# An antibody Fv against a Cro/CI family regulator

The target is a Cro/CI family transcriptional regulator from Comamonadaceae, possibly a single domain of it.

Target sequence: MKKQDAIDRAGSSAALARILGIAPAAISQWGEQVPSARVWQLQVLKPEWFSQRKPSIVAPDEISRASGSELSHEVSPCR

Starting Fv: VH: QVQLVQSGAEVKKPGSSVKVSCKASGGTFRSYAISWVRQAPGQGLEWMGSINPIYDVPNYAQKFQGRVTITADESTSTAYMELSSLRSEDTAVYYCARLVRGAFAHWGQGTLVTVSS VL: DIQMTQSPSSVSASVGDRVTITCRASQGVGKYLNWYQQKPGKAPKLLIYAASTLQSGVPSRFSGSGSGTDFTLTISSLQPEDFATYYCQQILLLPTFGQGTKVEIK

This is the structural model for those sequences.
């Protein structure tokens, strides 16, 4: 999981820090990837982030932008 | 219904490696992290690590870092756990478990690995 | 790592007894705590998740309570099939289990 994708889904670096219960400075010290332990934590705290194909590319004003495909629980990219 | 079916029991010598498989059926393999949990005879449960198939990125417990490798093959809906440099204290039942809504709701039947000379 | 400590290590009880098992986390885990039952030779079975939510198919005599660092599993009226080992598990960070509590027939 890319750091920027997680920041985008949370809305900001500060919002991501609040979700994870860490200081915002900790996030700025990450490399390009979310540390694997934090990916686990996000899987527990934000399971909806892990149920959709490539949702990291979707803008904050997400509505029926994926209107050419069905969104359902447990949808995979290979459907 | 979801089923997790593991590979059969193994007898290994110290210093060798073991690779246990966990095949998922009856659900979306990609949507759920697979964890590995072991239990030595008469002992408690010990989480070893996990993988989320979407990101193909494993997590390992500190104790097993450097000895365990967890992988997933989406085409066969199968996760694998490989433990290297085996010792007698690695004798245990190894379970796979699937994370669903913050809990291990589905478990494999367990795989006994015996490490002896 | 978050250490999980269960108490007691074992309990000897009779059918019909109320059994209480406690679990303490070394740091706060919110409500991200699960309880499992395990019988000899079997995989663990999920009983309770999110501290207090009963898993589908689990009898209502099981209940869970607590948040943060202190949690309790209660069996209101022990049945013969409840003799097993019980584990708590935090899942907020990388998962860790308590050491287990064995419930035995008196």
């Amino acid at each position: 999981m890319k750091k920027q994708d997680a920041i985008d889904r949370a809305g900001s670096s500060a919002a991501l820090a609040r979700i994870l219960g860490i200081a915002p400075a900790a996030i700025s010290q990450w490399g390009e990837q979310v540390p694997s332990a934090r990916v686990w934590q996000l899987q527990v705290l934000k399971p909806e982030w892990f149920s959709q194909r490539k949702p990291s590319i979707v803008a904050p004003d997400e509505i029926s932008r994926a209107s050419g495909s069905e969104l359902s629980h447990e949808v995979s990219p290979c459907r | 219904q979801v089923q997790l079916v593991q590979s059969g029991a193994e007898v290994k010598k110290p210093g060798s490696s073991v690779k246990v498989s966990c095949k998922a059926s009856g659900g979306t393999f990609r949507s759920y992290a697979i964890s590995w949990v072991r239990q030595a005879p008469g002992q408690g449960l010990e989480w070893m690590g996990s993988i989320n198939p979407i990101y193909d990125v494993p997590n390992y417990a500190q104790k097993f870092q450097g000895r365990v490798t967890i992988t997933a093959d989406e085409s066969t809906s199968t996760a694998y756990m490989e433990l290297s440099s085996l010792r007698s204290e690695d004798t245990a039942v190894y379970y796979c478990a699937r994370l669903v809504r913050g809990a291990f709701a589905h478990w494999g039947q367990g795989t006994l690995v015996t490490v002896s000379s | 790592d978050i250490q999980m400590t269960q108490s007691p290590s074992s309990v000897s009880a009779s059918v019909g007894d109320r059994v209480t098992i406690t679990c303490r986390a070394s740091q706060g885990v919110g409500k991200y705590l699960n309880w499992y039952q395990q019988k000899p030779g079997k995989a663990p079975k999920l009983l309770i998740y999110a501290a207090s939510t009963l898993q589908s198919g689990v009898p209502s005599r099981f209940s869970g309570s607590g948040s943060g660092t202190d949690f309790t599993l209660t069996i209101s009226s022990l049945q013969p099939e409840d003799f097993a080992t019980y584990y708590c598990q935090q899942i907020l960070l990388l998962p860790t289990f308590g050491q287990g509590t064995k419930v035995e027939i008196k």

All structures and outcomes here come from prediction, and none has been tested experimentally. Numbering is sequential along each chain. Binder residues are marked VH or VL, and unmarked residues belong to the target.

The starting Fv sits over a helical stretch of the target, surrounding Trp40 with VH Trp47, Ser50, Leu99 and Phe104 and with CDR-L3. VL Tyr32 rests against Val44 and Leu45, while CDR-H2 reaches Ser36, Phe50 and Met1. Each mutant is built from and compared with the reference, the best design so far.

## CDR-H2 beside Gln43

With threonine in place of VH Asn52, predicted binding is improved. The asparagine only grazes Gln43 and Phe50, whereas threonine packs against Gln43 and hydrogen-bonds to it, probably helped by its compact shape and hydroxyl. The pose shifts: VH Ser31 gains hydrogen bonds to Gln43 and the Phe50 backbone, VH Ala33 meets Trp40, and VH Ile54 leaves Phe50. This mutant becomes the reference.

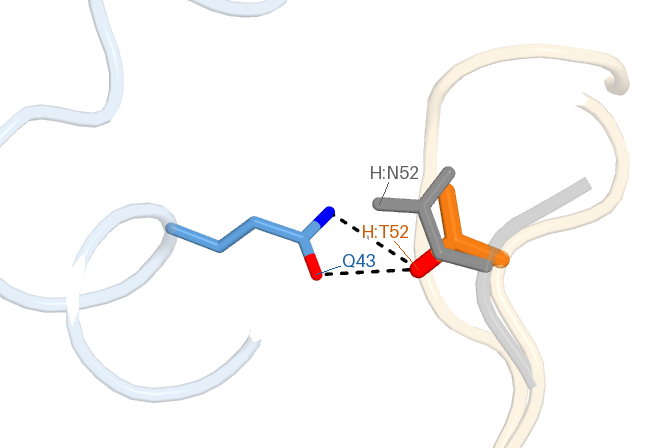
Threonine in place of VH Asn52 beside Gln43, with the old side chain gray, the new one orange and target residues blue. The close-ups each come from a single predicted structure, whose polar contacts are dashed; the text counts only contacts that most of the models share.

## The loops along the Trp40 helix

A triple mutant has tryptophan in place of VH Tyr32, phenylalanine in place of VL Tyr49 and leucine in place of VL Ile91. It is far less likely to bind, by the model, which cannot place it confidently. In the reference, VH Tyr32 in CDR-H1 brushes Ser51 and Gln52, and framework VL Tyr49 has no stable contact. VL Ile91 in CDR-L3 packs against Trp40 and Val44, its backbone hydrogen-bonding to Trp40. That makes it the natural suspect, though this mutant cannot separate the three.

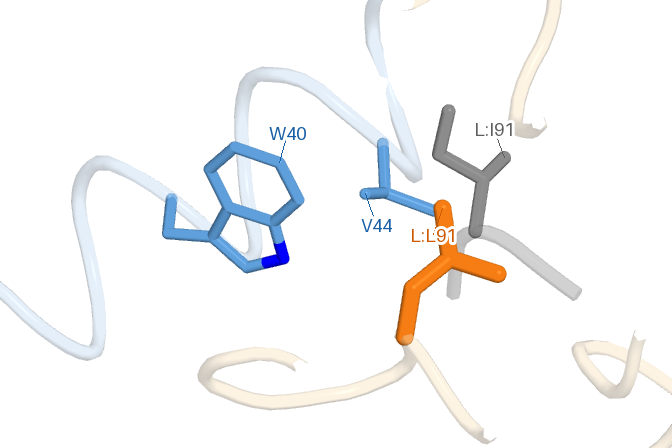
Leucine in place of VL Ile91, with Trp40 and Val44.

Glutamine in place of VL Leu92, in CDR-L3, sharply reduces predicted binding and leaves no reliable pose. The leucine touches Trp40, Gln41 and Leu45 only lightly, so lost contacts hardly explain the size of the effect.

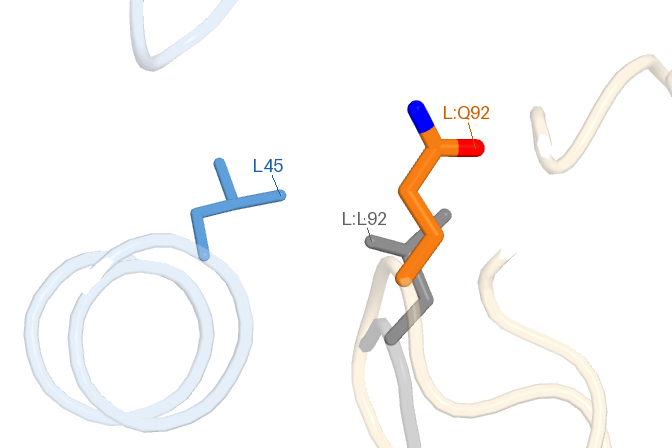
Glutamine in place of VL Leu92, near Leu45.

The modelled interface deteriorates badly with aspartate in place of VH Asn59, and the pose becomes uncertain. This CDR-H2 asparagine hydrogen-bonds to the Ser36 side chain and the backbones of Ser36 and Ala37. Aspartate is similar in shape, but it is charged and its side chain cannot donate a hydrogen bond, which plausibly disrupts that network.

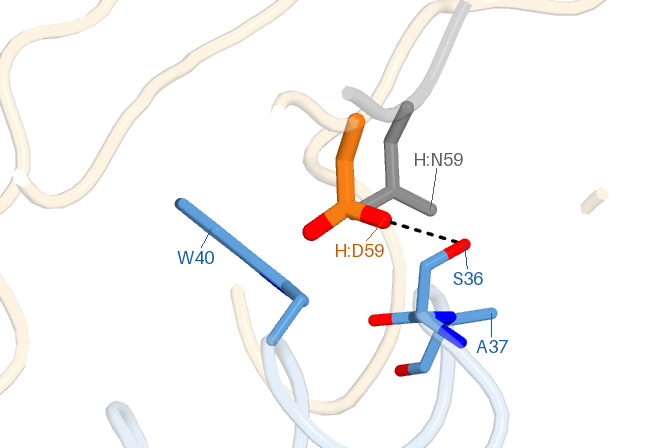
Aspartate in place of VH Asn59, with Ser36, Ala37 and Trp40.

## Aromatic residues around the rim

The next mutant combines histidine in place of VH Tyr32, phenylalanine in place of VH Tyr55 and leucine in place of VL Tyr32. Predicted binding is reduced. VH Phe55 still covers Met1, Val39 and Phe50, and VL Leu32 still meets Val44 and Leu45, but VH His32 holds no lasting contact. The pose moves, costing the backbone hydrogen bonds from VH Ser31 to Gln43 and VL Ile91 to Trp40. No single change can be blamed.

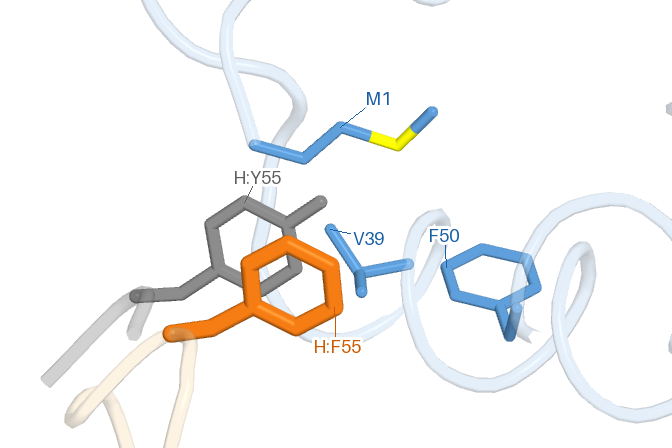
Phenylalanine in place of VH Tyr55, with Met1, Val39 and Phe50.

With phenylalanine in place of VH Tyr32, tyrosine in place of VH Arg98 and histidine in place of VL Leu92, the Fv is less likely to bind, by the model. VH Phe32 skims Gln43 and Phe50 instead of Ser51 and Gln52, and VL His92 keeps only a faint touch on Gln41. Neither residue at VH 98, in CDR-H3, engages the target steadily. The shifted pose again loses the VL Ile91 hydrogen bond, which may contribute.

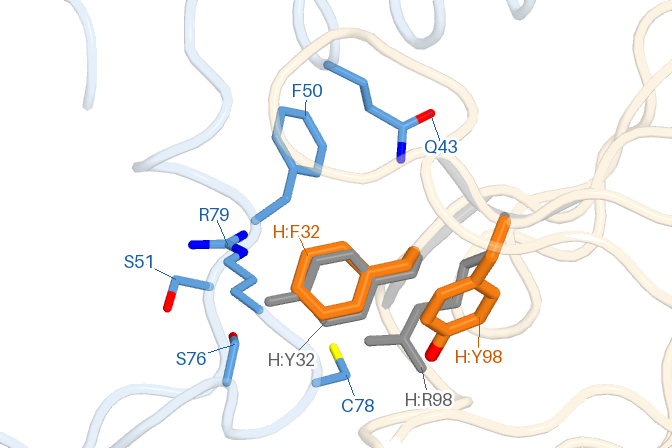
Phenylalanine in place of VH Tyr32 and tyrosine in place of VH Arg98, with target residues including Gln43, Phe50 and Ser51, and the old binder overlaid on the new pose.

## Packing around Trp40 and Phe50

Glutamine in place of VH Thr52, arginine in place of VH Leu99 and methionine in place of VL Tyr49 together reduce predicted binding greatly. No dependable pose emerges. The mutant replaces the threonine bonded to Gln43 and puts a charge where a CDR-H3 leucine lies against Trp40. Either could be costly, while VL Tyr49 has no steady contact to lose.

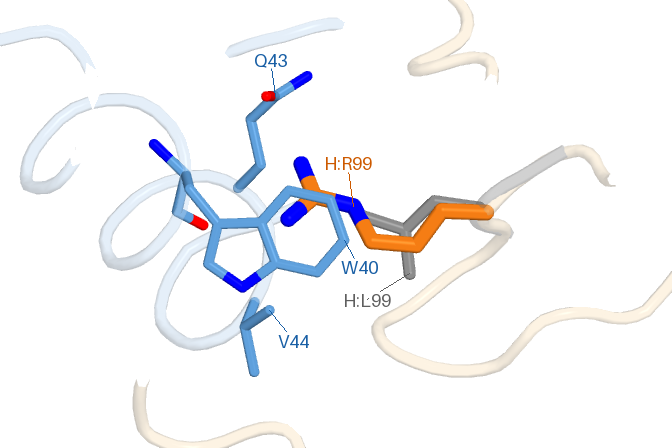
Arginine in place of VH Leu99, overlaid on the reference pose with Trp40, Gln43 and Val44.

Leucine in place of VL Ile91, now alone, makes the modelled interface deteriorate severely, again without a trustworthy pose. This change would therefore suffice to explain the earlier triple mutant containing it. Leucine is similarly hydrophobic but branches one carbon farther from the backbone, so the space beside Trp40 and Val44 appears selective for shape.

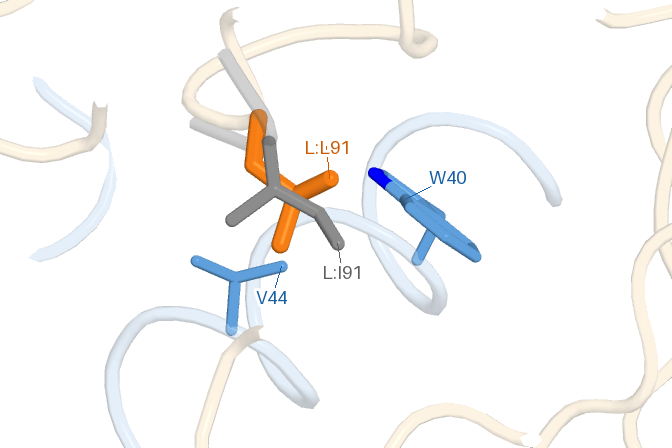
Leucine in place of VL Ile91 as a single change, with Trp40 and Val44.

For tyrosine in place of VH Ala33, in CDR-H1, predicted binding is reduced. Alanine fits against Trp40, while the much larger ring meets Phe50 and seems to push the Fv aside. VH Val57 takes over the Val39 contact from VH Tyr55, but both VH Ser31 hydrogen bonds disappear.

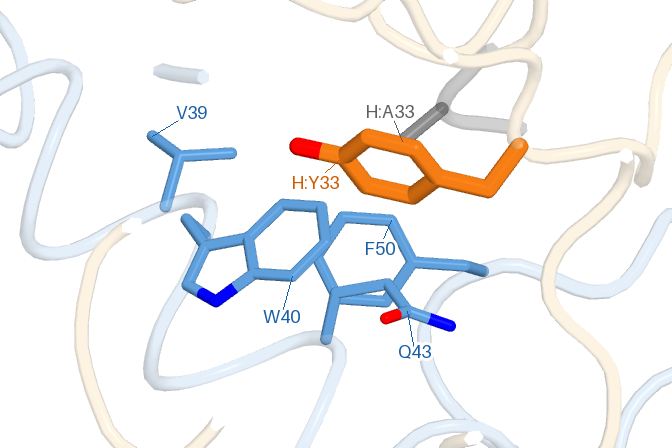
Tyrosine in place of VH Ala33, with Val39, Trp40, Gln43 and Phe50.

Phenylalanine in place of VH Ile54, in CDR-H2, improves the modelled interface greatly. Isoleucine has no stable contact in the reference, whereas the longer aromatic side chain reaches Phe50, suggesting favorable ring packing. As the pose adjusts, VH Thr52 gains Val39 and Phe50, and VH Val57 replaces VH Tyr55 against Val39. The VL Ile91 hydrogen bond is lost, so it is evidently not indispensable. This mutant is the new reference.

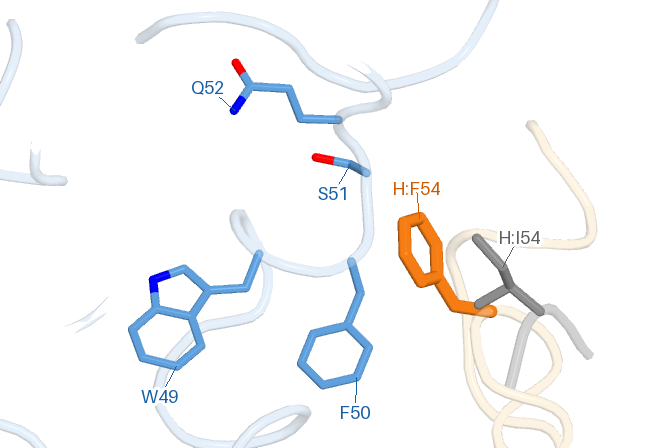
Phenylalanine in place of VH Ile54, with Trp49, Phe50, Ser51 and Gln52, and the old binder overlaid on the new pose.

## CDR-H3, CDR-H1 and CDR-L3

Alanine in place of VH Val100, in CDR-H3, leaves the Fv less likely to bind, by the model. Neither side chain contacts the target consistently, so the effect is presumably indirect. The pose shifts, restoring the VL Ile91 hydrogen bond but losing the VH Ser31 bond to Gln43 and the packing of VH Thr52 against Val39 and Phe50.

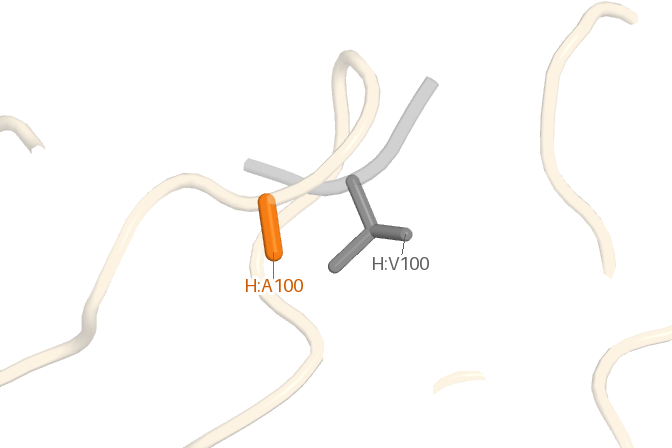
Alanine in place of VH Val100, with no target residue close enough to be drawn.

A CDR-H1 mutant carries lysine in place of VH Gly27, asparagine in place of VH Ala33 and phenylalanine in place of VH Ser35. Predicted binding is strongly reduced, and no pose is convincing. In the reference, the glycine backbone hydrogen-bonds to Glu74, the alanine packs against Trp40 and the serine just reaches it. All three replacements are larger, so crowding near Trp40 is one possible cause.

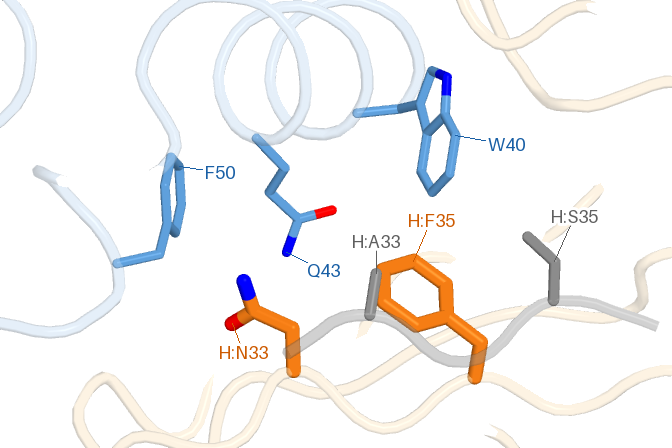
Asparagine in place of VH Ala33 and phenylalanine in place of VH Ser35, with Trp40, Gln43 and Phe50.

With lysine in place of VH Arg101, alanine in place of VH Gly102 and valine in place of VL Ile91, the modelled interface improves. VL Val91 gives up packing against Trp40 but keeps Val44 and recovers the backbone hydrogen bond to Trp40. Valine shares isoleucine's beta branch, which may be why it fits where leucine does not. In CDR-H3, position 101 still lacks steady contact and 102 still grazes Val44. Packing against Gln43 passes from VH Thr52 to VH Ala33. The gain cannot be assigned to one change, and all three enter the reference.

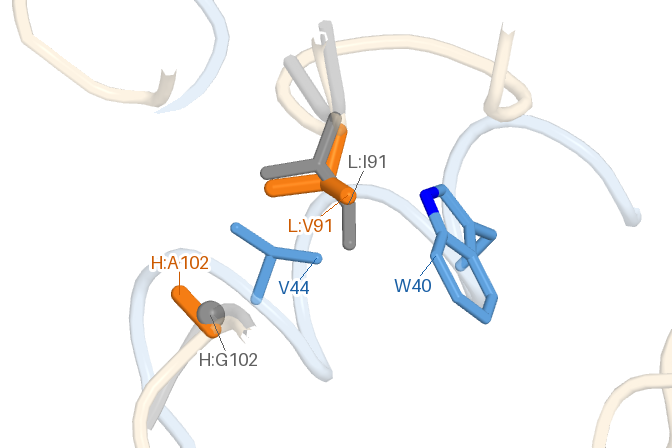
Valine in place of VL Ile91 and alanine in place of VH Gly102, with Trp40 and Val44.

Valine in place of VL Pro95 reduces predicted binding. Both pack against Trp40, but a backbone hydrogen bond to that residue moves from VL Leu93 to VL Leu94. Proline's rigid ring may hold CDR-L3 in a more suitable shape.

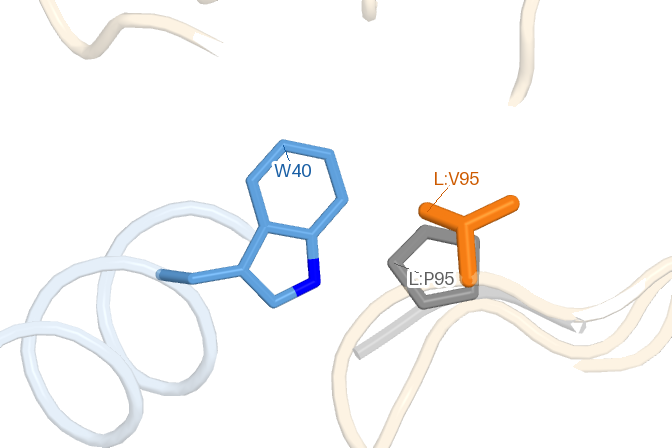
Valine in place of VL Pro95, beside Trp40.

The mutant with tyrosine in place of VL Leu94 is much less likely to bind, by the model. Tyrosine keeps the packing against Ala37 and Trp40 and adds a hydrogen bond to the Ala37 backbone. However, VH Ala33 loses Trp40, VH Thr52 loses Val39, and VH Asn59 loses its bond to the Ser36 backbone. The bulkier ring seems to gain one contact at the expense of the VH fit.

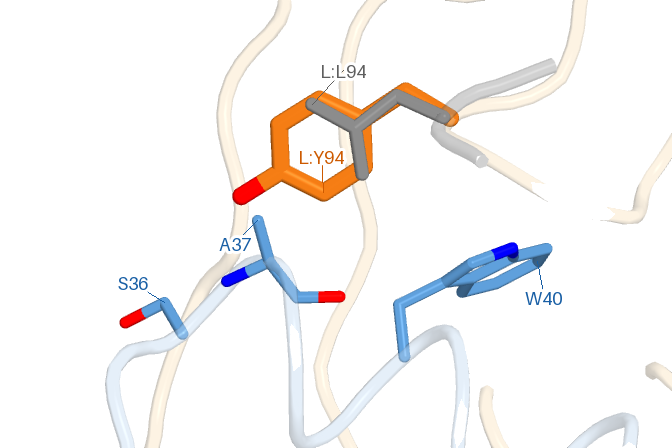
Tyrosine in place of VL Leu94, with Ser36, Ala37 and Trp40.

Alanine in place of VH Val100, repeated on the current reference, leaves predicted binding essentially unchanged. Again neither residue has a steady contact. The earlier penalty may depend on the surrounding sequence, and valine stays.

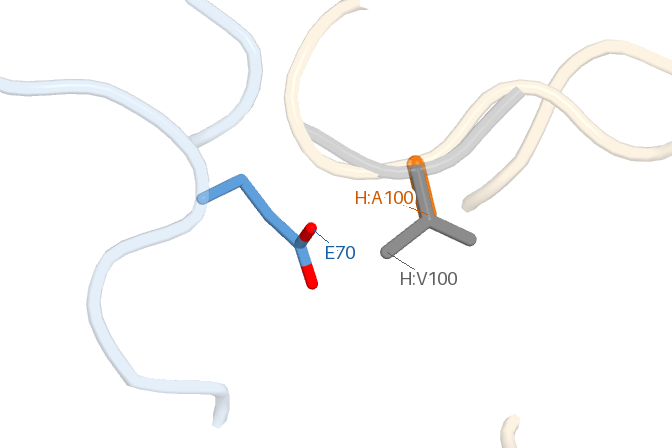
Alanine in place of VH Val100, with Glu70, and the old binder overlaid on the new pose.

## What the target asks of a binder

The best design carries VH Thr52, Phe54, Lys101 and Ala102, with VL Val91. Its modelled interface is confident and greatly improved over the start.

Best design: VH: QVQLVQSGAEVKKPGSSVKVSCKASGGTFRSYAISWVRQAPGQGLEWMGSITPFYDVPNYAQKFQGRVTITADESTSTAYMELSSLRSEDTAVYYCARLVKAAFAHWGQGTLVTVSS VL: DIQMTQSPSSVSASVGDRVTITCRASQGVGKYLNWYQQKPGKAPKLLIYAASTLQSGVPSRFSGSGSGTDFTLTISSLQPEDFATYYCQQVLLLPTFGQGTKVEIK

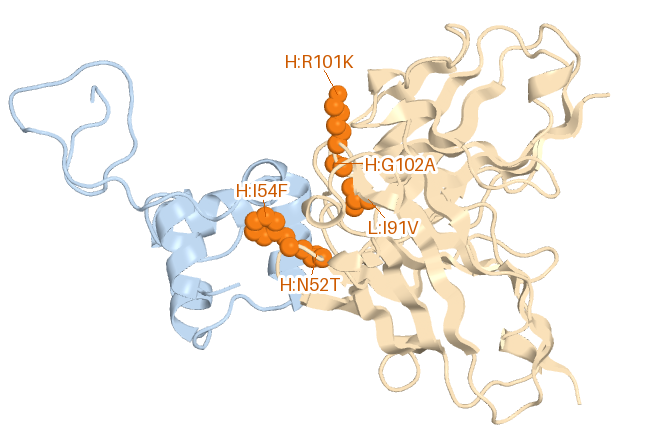
The whole final complex, with the target pale blue, the binder pale orange and side chains that differ from the start as orange spheres.

The predictions favor a close, mostly nonpolar enclosure for Trp40: small VH Ala33 and Ser50, hydrophobic VH Leu99 and Phe104, and VL Leu94 and Pro95. CDR-L3 adds backbone hydrogen bonds, with a beta-branched residue at VL 91 against Val44 and leucine retained at VL 92. VL Tyr32 covers Val44 and Leu45.

On the VH side, they favor an aromatic ring at 54 against Phe50, flanked by VH Tyr55 and Val57. Small hydroxyl-bearing residues at VH 31 and 52 suit the polar contacts around Gln43 and Phe50, and a neutral amide at VH 59 suits Ser36 and Ala37.

The changes to avoid, by the model, are large rings at VH 33 or VL 94, leucine at VL 91, glutamine at VL 92, valine at VL 95 and aspartate at VH 59. Around Trp40, even a similar side chain or one that adds a hydrogen bond can worsen the predicted fit.